Engineer: The target is an OsmC family protein from Lapidilactobacillus: METLTFNQTANGLQNTQTETWTFKRGVGYAPVQALVSATAVCESYVYQEILTNSKINYTFEKTVVSYEREETGHVNPIKSMSVTFYLKGVPAEKQGLATRALRLVQANCPVSQSLNPNIQISETIIFDD

The starting antibody Fv is: VH: EVQLVESGGGLVQPGGSLRLSCAASGFTFSDYFMVWVRQAPGKGLEWVAFILQPPGFAYYADTMKGRFTISRDNSKNTLYLQMNSLRAEDTAVYYCTREDPVTGIFDVWGQGTLVTVSS VL: DIQMTQSPSSLSASVGDRVTITCSASSSINYLYWYQQKPGKSPKPWIYRTSNLHSGVPSRFSGSGSGTDFTLTISSLQPEDFATYYCQHNGKVHITFGQGTKVEIK

The predicted pose of the binder on its target:
């Protein structure tokens, strides 16, 4: 299991574990990490759009994505991803609705919809007040 | 008291159109996913569509996609189902229901409105 | 879409019997929901999130299961329990119901 973290900054969601936009291991993204990163960030944007259009107040803190690869053979494609959104400031009476709205994320995310459907993707939220 | 009341059902010819309404009262309508579920005579429950907020975030069962449109007017506390290109197999009682945002269960149901599609 | 298959489609039982209804999902799900429906009436919420009884549901009802296999159990069937029971999955954008299990008096 490998994990990537994207902190919300003034410049958008930024990966804390890479130095540059390059596709070179140790300097920037490995190809698998780039795929996982695109998925997590797309889902983060989609979820924020859902919350904003639903008039749910929030402050977006970060996204954490963990992923596993198939262990059989030597190609080892992605098996699963677990995307966790960390939010602050969601009113208690809206937290149920925000949680139920997570199921809308994949259907509205072009990146998630472009992946092999055998890849298991799950979304969770943590209200980090 | 929380209530959902459907209306607009009736007899319609194949290829026709019908618009169902569901009047909601006794709760904050905009805080809930709203849902249409139908039941053909003597058959089981079949999900039709749900909607979170206008104008977007509406989802449909595959057999209804392109023919049915779910919408809501939060200022009138009303849910709608526009049904076009109706077929005999669309004959059913149509229920309006809401999804409890804490538990996820469809907790309040209307009485249903009957749609009959026949010549 | 996740298909929900209930078994049996119908059953006959006597008052006092233990009744078990199964619901199988075509792929793993986190939570399952149950509804009760009597003839001529709207469905009622019954069990949410696999094992939690909705308000007003008698304690003789219980739900259990995980993954793809789930059950609803009535420990001692009562006359008011004659109904059709539907399982349901709503964890994705496409919502699915099982075909229903009709419980009749013997």
């Amino acid at each position: 299991m490998e994990t990537l973290t994207f902190n919300q900054t003034a410049n958008g969601l930024q990966n804390t574990q890479t130095e540059t936009w390059t596709f070179k291991r140790g300097v920037g993204y490995a190809p698998v990490q780039a795929l996982v990163s695109a998925t997590a960030v797309c889902e983060s944007y989609v979820y924020q759009e859902i919350l904003t259009n639903s008039k749910i107040n929030y402050t977006f803190e970060k996204t954490v994505v963990s992923y596993e690869r198939e262990e059989t053979g030597h190609v080892n494609p992605i098996k699963s991803m677990s995307v966790t959104f960390y939010l602050k400031g969601v009113p208690a009476e809206k937290q149920g609705l925000a949680t139920r709205a997570l199921r809308l994320v994949q259907a509205n995310c072009p990146v998630s919809q472009s992946l092999n459907p055998n890849i298991q993707i799950s979304e969770t939220i943590i209200f980090d007040d | 008291e929380v209530q959902l009341v459907e209306s607009g059902g009736g007899l319609v010819q194949p290829g026709g159109s019908l618009r169902l309404s569901c009047a909601a009262s006794g709760f904050t309508f905009s805080d809930y996913f709203m849902v249409w579920v139908r039941q053909a005579p003597g058959k089981g429950l079949e999900w039709v569509a749900f909607i979170l907020q206008p104008p977007g975030f509406a989802y449909y069962a595959d057999t209804m996609k392109g023919r049915f449109t779910i919408s809501r007017d939060n200022s009138k506390n009303t849910l709608y189902l526009q049904m076009n290109s109706l077929r005999a197999e669309d004959t059913a009682v149509y229920y309006c229901t809401r999804e409890d945002p804490v538990t996820g269960i469809f907790d309040v149901w209307g009485q249903g409105t009957l749609v009959t599609v026949s010549s | 879409d996740i298909q929900m298959t209930q078994s049996p489609s119908s059953l006959s039982a006597s008052v006092g019997d233990r009744v078990t209804i199964t619901c199988s999902a075509s792929s793993s799900i986190n939570y399952l929901y149950w509804y009760q429906q009597k003839p001529g009436k709207s469905p009622k919420p019954w069990i949410y999130r696999t094992s939690n009884l909705h308000s007003g549901v008698p304690s003789r009802f219980s739900g259990s299961g995980s993954g793809t296999d789930f059950t609803l159990t009535i420990s001692s069937l009562q006359p008011e329990d004659f109904a059709t029971y539907y399982c349901q999955h709503n964890g994705k954008v496409h919502i699915t119901f099982g075909q229903g299990t009709k419980v009749e008096i013997k």

Where do they meet?

Analyst: On a helical surface of the target, where hydrophobic Ile50, Leu97, Leu104 and Ala107 lie among basic Lys94, Arg100 and Arg103 and polar Asn53 and Asn108. Numbering is sequential along each chain. Every structure and binding effect here is computed, not measured.

Engineer: Is binding preserved, improved or reduced by heavy-chain leucine 52 to valine?

Analyst: Reduced, the prediction says. This CDR-H2 leucine touches target Leu97 and Leu104, while the shorter valine reaches only Leu104. New contacts from heavy-chain Gln53 to target Asn53 and heavy-chain Phe57 to target Glu49 apparently cannot compensate.

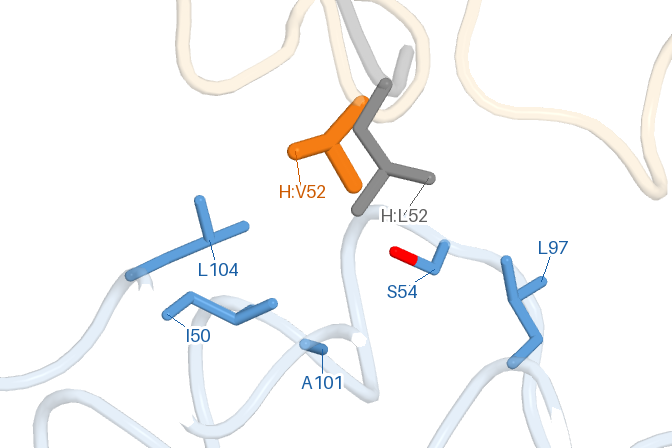
Heavy-chain leucine 52 (gray) to valine (orange), with target residues including Leu97 and Leu104 in blue. Each close-up shows one of several predicted models, with close polar atoms joined by dashes; the text counts only contacts that most of the models share.

Engineer: Is heavy-chain tyrosine 59 to leucine a gain or a loss?

Analyst: A large predicted loss. In CDR-H2, tyrosine rests against target Leu104 and Ala107 and hydrogen-bonds to Asn108. Leucine has neither ring nor hydroxyl, which may be why the variant cannot be placed reliably.

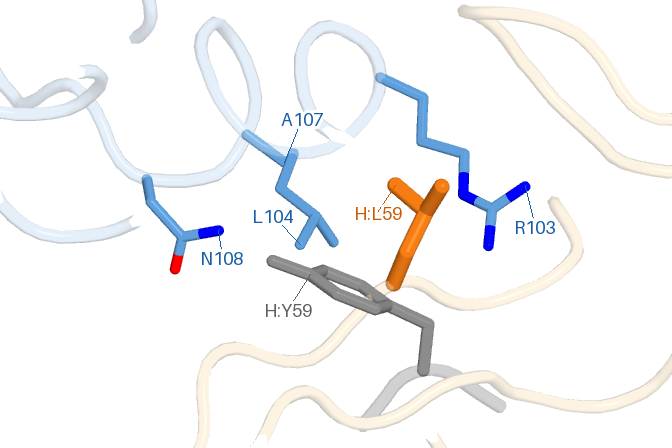
Heavy-chain tyrosine 59 to leucine, beside target Leu104, Ala107 and Asn108.

Engineer: How would you categorise heavy-chain phenylalanine 50 to tryptophan with heavy-chain proline 101 to tryptophan?

Analyst: Strongly affinity-reducing, as modelled. Phe50 in CDR-H2 meets target Arg103 and Leu104, and Pro101 in CDR-H3 meets target Gly96 and Leu97. With both enlarged, no dependable complex emerges. Crowding is plausible, but either edit could be responsible.

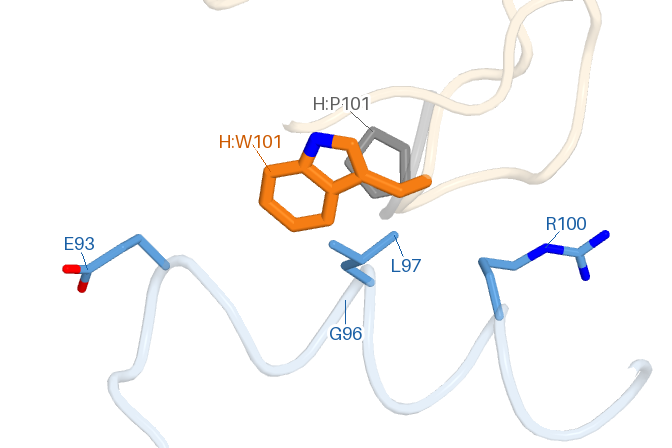
Heavy-chain proline 101 to tryptophan, near target Gly96 and Leu97.

Engineer: Does binding get worse or better with heavy-chain aspartate 31 to glycine plus light-chain asparagine 90 to lysine?

Analyst: Much worse, by prediction, with no trustworthy arrangement. Glycine cannot make the CDR-H1 salt bridge to target Lys94. In CDR-L3, lysine brings positive charge where asparagine hydrogen-bonds to target Arg100 and Arg103. This round cannot separate those effects.

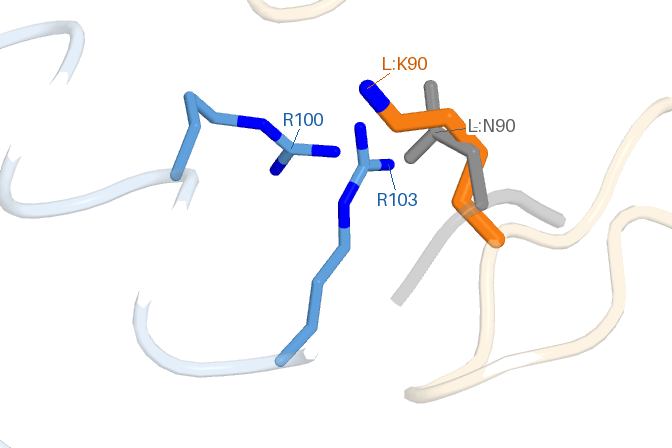
Light-chain asparagine 90 to lysine, overlaid on the parent pose by target Arg100 and Arg103.

Engineer: Would heavy-chain tyrosine 59 to phenylalanine be an upgrade?

Analyst: No, a steep computed downgrade, leaving the antibody's placement uncertain. Only the hydroxyl is removed, which suggests that the hydrogen bond to target Asn108 matters and a ring alone is insufficient.

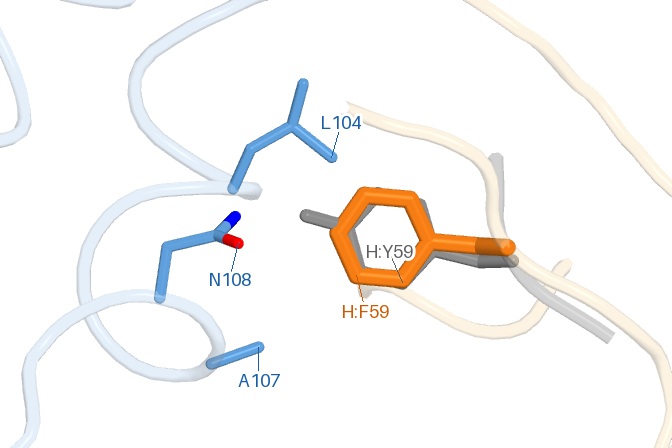
Heavy-chain tyrosine 59 to phenylalanine, with target Leu104, Ala107 and Asn108.

Engineer: What happens to binding after light-chain lysine 92 to leucine and valine 93 to isoleucine?

Analyst: It is predicted to be sharply reduced. In CDR-L3, Lys92 only grazes target Arg103, while Val93 sits against target Leu104 and Ala107. The variant has no credible fit. Isoleucine may be too bulky, or lysine may matter indirectly.

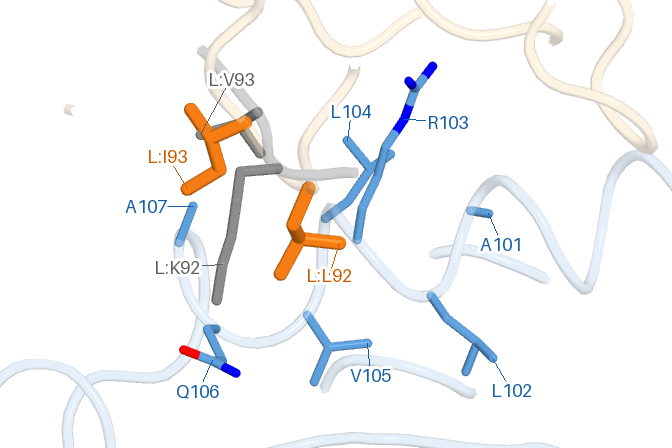
Light-chain lysine 92 to leucine and valine 93 to isoleucine, overlaid on the parent pose near target Arg103, Leu104 and Ala107.

Engineer: Gain or loss for heavy-chain phenylalanine 33 to aspartate with light-chain asparagine 90 to leucine?

Analyst: A heavy loss is expected, with the complex unresolved. Phe33 in CDR-H1 lies against target Leu97, Arg100, Ala101 and Leu104. Aspartate would put charge into that largely hydrophobic patch, while leucine cannot make asparagine's side-chain hydrogen bonds. Either could hurt.

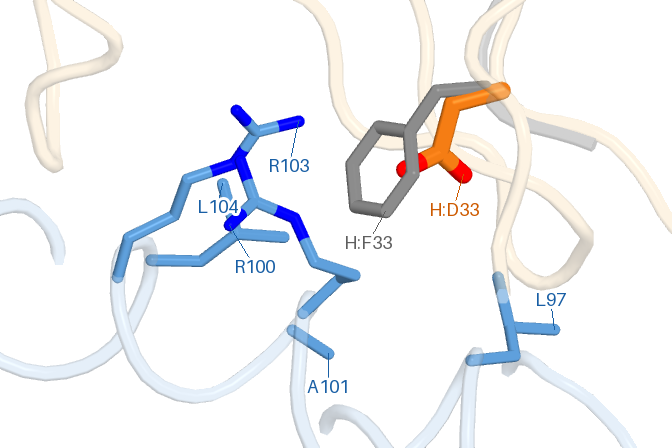
Heavy-chain phenylalanine 33 to aspartate, overlaid on the parent pose by target Leu97, Arg100 and Leu104.

Engineer: Which category fits heavy-chain phenylalanine 57 to tyrosine?

Analyst: Affinity-enhancing, in the prediction. This CDR-H2 ring keeps its contacts with target Ile50, Leu104 and Asn108, and now hydrogen-bonds to Asn53, which it previously just leaned on. That bond probably outweighs heavy-chain Leu52 losing touch with target Leu104. Tyr57 joins the parent sequence, the best design so far and the base for new edits.

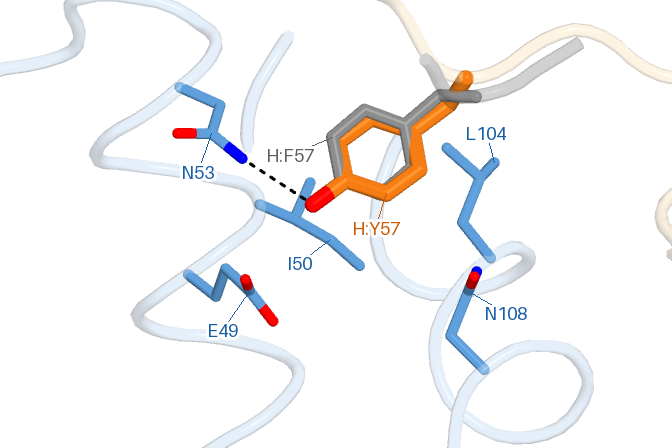
Heavy-chain phenylalanine 57 to tyrosine, among target Ile50, Asn53, Leu104 and Asn108.

Engineer: Is binding worse or better with light-chain asparagine 90 to tryptophan?

Analyst: Far worse, as computed. Asparagine makes backbone hydrogen bonds with target Arg100 and Arg103 and also bonds to Arg100 separately. Tryptophan gives no convincing complex, perhaps because its bulk disrupts that polar network.

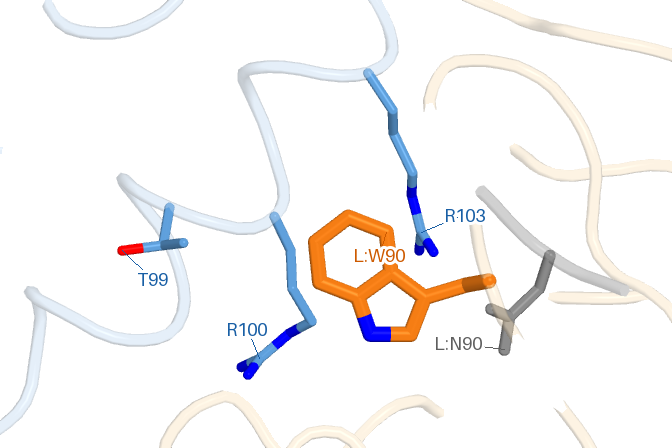
Light-chain asparagine 90 to tryptophan, beside target Arg100 and Arg103.

Engineer: Suppose heavy-chain aspartate 31 to phenylalanine comes with heavy-chain tyrosine 59 to tryptophan. An upgrade?

Analyst: No, a major predicted downgrade, without a reliable binding geometry. The pair removes both the charge that meets target Lys94 and the hydroxyl suited to target Asn108. Position 59 already looks sensitive, but its share here is unknown.

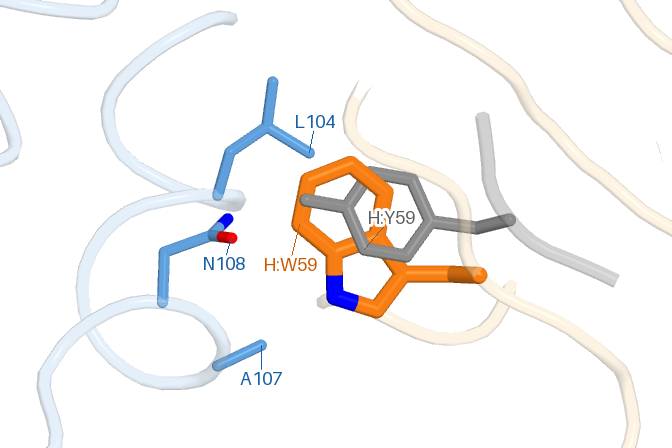
Heavy-chain tyrosine 59 to tryptophan, near target Leu104, Ala107 and Asn108.

Engineer: Does heavy-chain leucine 52 to isoleucine preserve, improve or reduce binding?

Analyst: It reduces modelled binding. The side chain trades target Leu97 for Leu104, and heavy-chain Phe33 and Tyr57 both lose Leu104, although Tyr57 gains packing against target Asn53. Valine and isoleucine both branch near the backbone and both miss Leu97, so leucine's shape seems to matter.

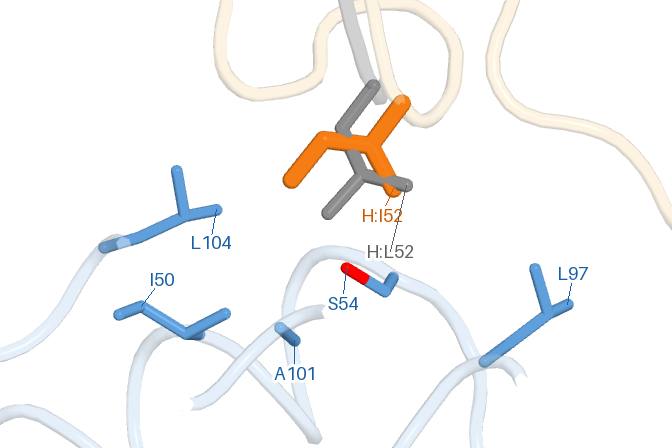
Heavy-chain leucine 52 to isoleucine, with target Leu97, Ala101 and Leu104.

Engineer: Is heavy-chain phenylalanine 33 to isoleucine a gain or a loss?

Analyst: A large computed loss. The ring spans target Leu97, Arg100, Ala101 and Leu104, whereas isoleucine's contacts cannot be assigned with confidence. Hydrophobicity alone seems insufficient, and the patch may need a broad, flat face.

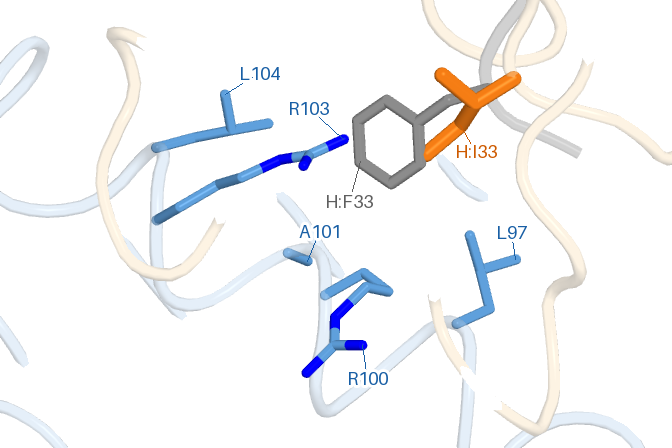
Heavy-chain phenylalanine 33 to isoleucine, by target Leu97, Arg100, Ala101 and Leu104.

Engineer: How do you classify heavy-chain serine 30 to lysine with heavy-chain phenylalanine 106 to tyrosine?

Analyst: Affinity-enhancing, by prediction, so both enter the parent sequence. Ser30 in CDR-H1 just brushes target Leu97, and the lysine sits near target Lys94, a normally unfavorable pairing of like charges. Position 106 in CDR-H3 has no consistent target contact before or after. Heavy-chain Tyr57 gains packing against target Asn53, but the contacts do not really explain the improvement, and neither edit can be credited alone.

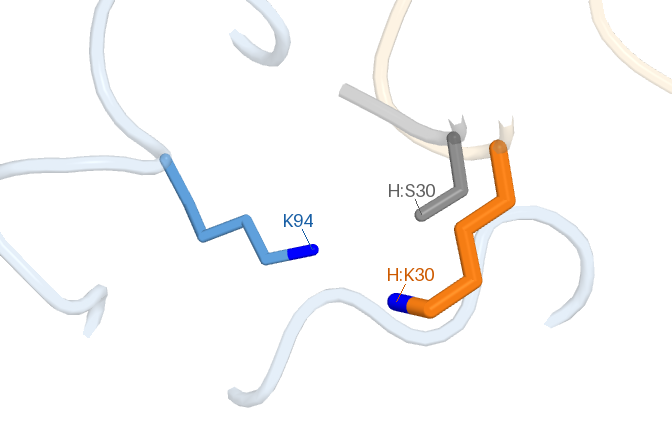
Heavy-chain serine 30 to lysine, near target Lys94.

Engineer: Does binding get worse or better with heavy-chain tyrosine 57 to arginine?

Analyst: Much worse, the prediction indicates. Tyrosine nestles against target Ile50, Asn53 and Leu104 and hydrogen-bonds to Asn53. Arginine yields no well-defined complex, possibly because a flexible, charged chain replaces the ring's packing poorly.

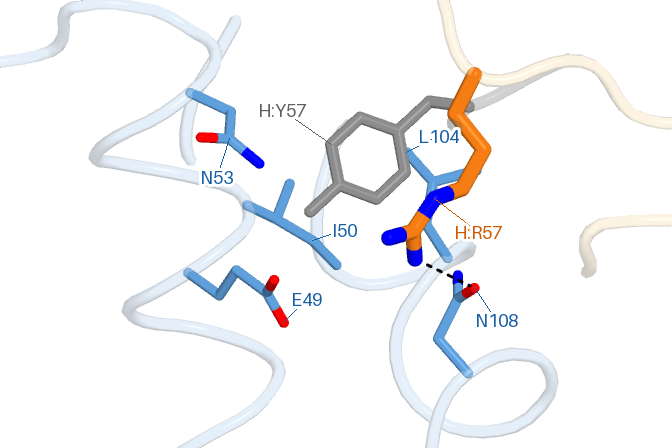
Heavy-chain tyrosine 57 to arginine, among target Ile50, Asn53 and Leu104.

Engineer: Which design is best overall?

Analyst: The one with heavy-chain serine 30 to lysine, phenylalanine 57 to tyrosine and phenylalanine 106 to tyrosine. Its interface is confidently modelled, and its predicted binding is far better than the starting design's: VH: EVQLVESGGGLVQPGGSLRLSCAASGFTFKDYFMVWVRQAPGKGLEWVAFILQPPGYAYYADTMKGRFTISRDNSKNTLYLQMNSLRAEDTAVYYCTREDPVTGIYDVWGQGTLVTVSS VL: DIQMTQSPSSLSASVGDRVTITCSASSSINYLYWYQQKPGKSPKPWIYRTSNLHSGVPSRFSGSGSGTDFTLTISSLQPEDFATYYCQHNGKVHITFGQGTKVEIK

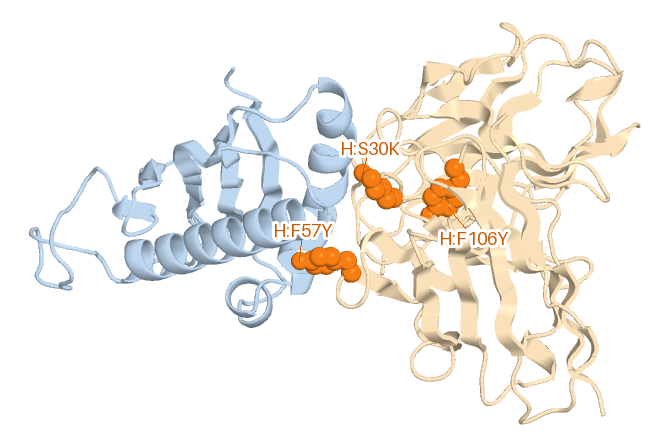
The whole final complex, with the target pale blue, the binder pale orange and the changed side chains as orange spheres.

Engineer: What does this target want from a binder?

Analyst: The predictions favor covering target Leu97 and Leu104 with hydrophobic side chains, notably an aromatic ring at heavy-chain 33 and leucine at 52. They favor tyrosines at heavy-chain 57 and 59, which pack while bonding to target Asn53 and Asn108, and a compact, polar asparagine at light-chain 90.

Heavy-chain Phe50 and Pro101 and light-chain Val93 add packing, and heavy-chain Asp31 pairs with target Lys94, though these are only edited in combinations. Heavy-chain Glu99, never edited, forms salt bridges with target Arg100 and Arg103. Heavy-chain Lys30 and Tyr106 are favored as a pair, for unclear reasons.

In the heavy chain, the predictions disfavor early branching at 52, losing the ring at 33 or 57, and dropping the hydroxyl at 59. In the light chain, they disfavor bulk at 90.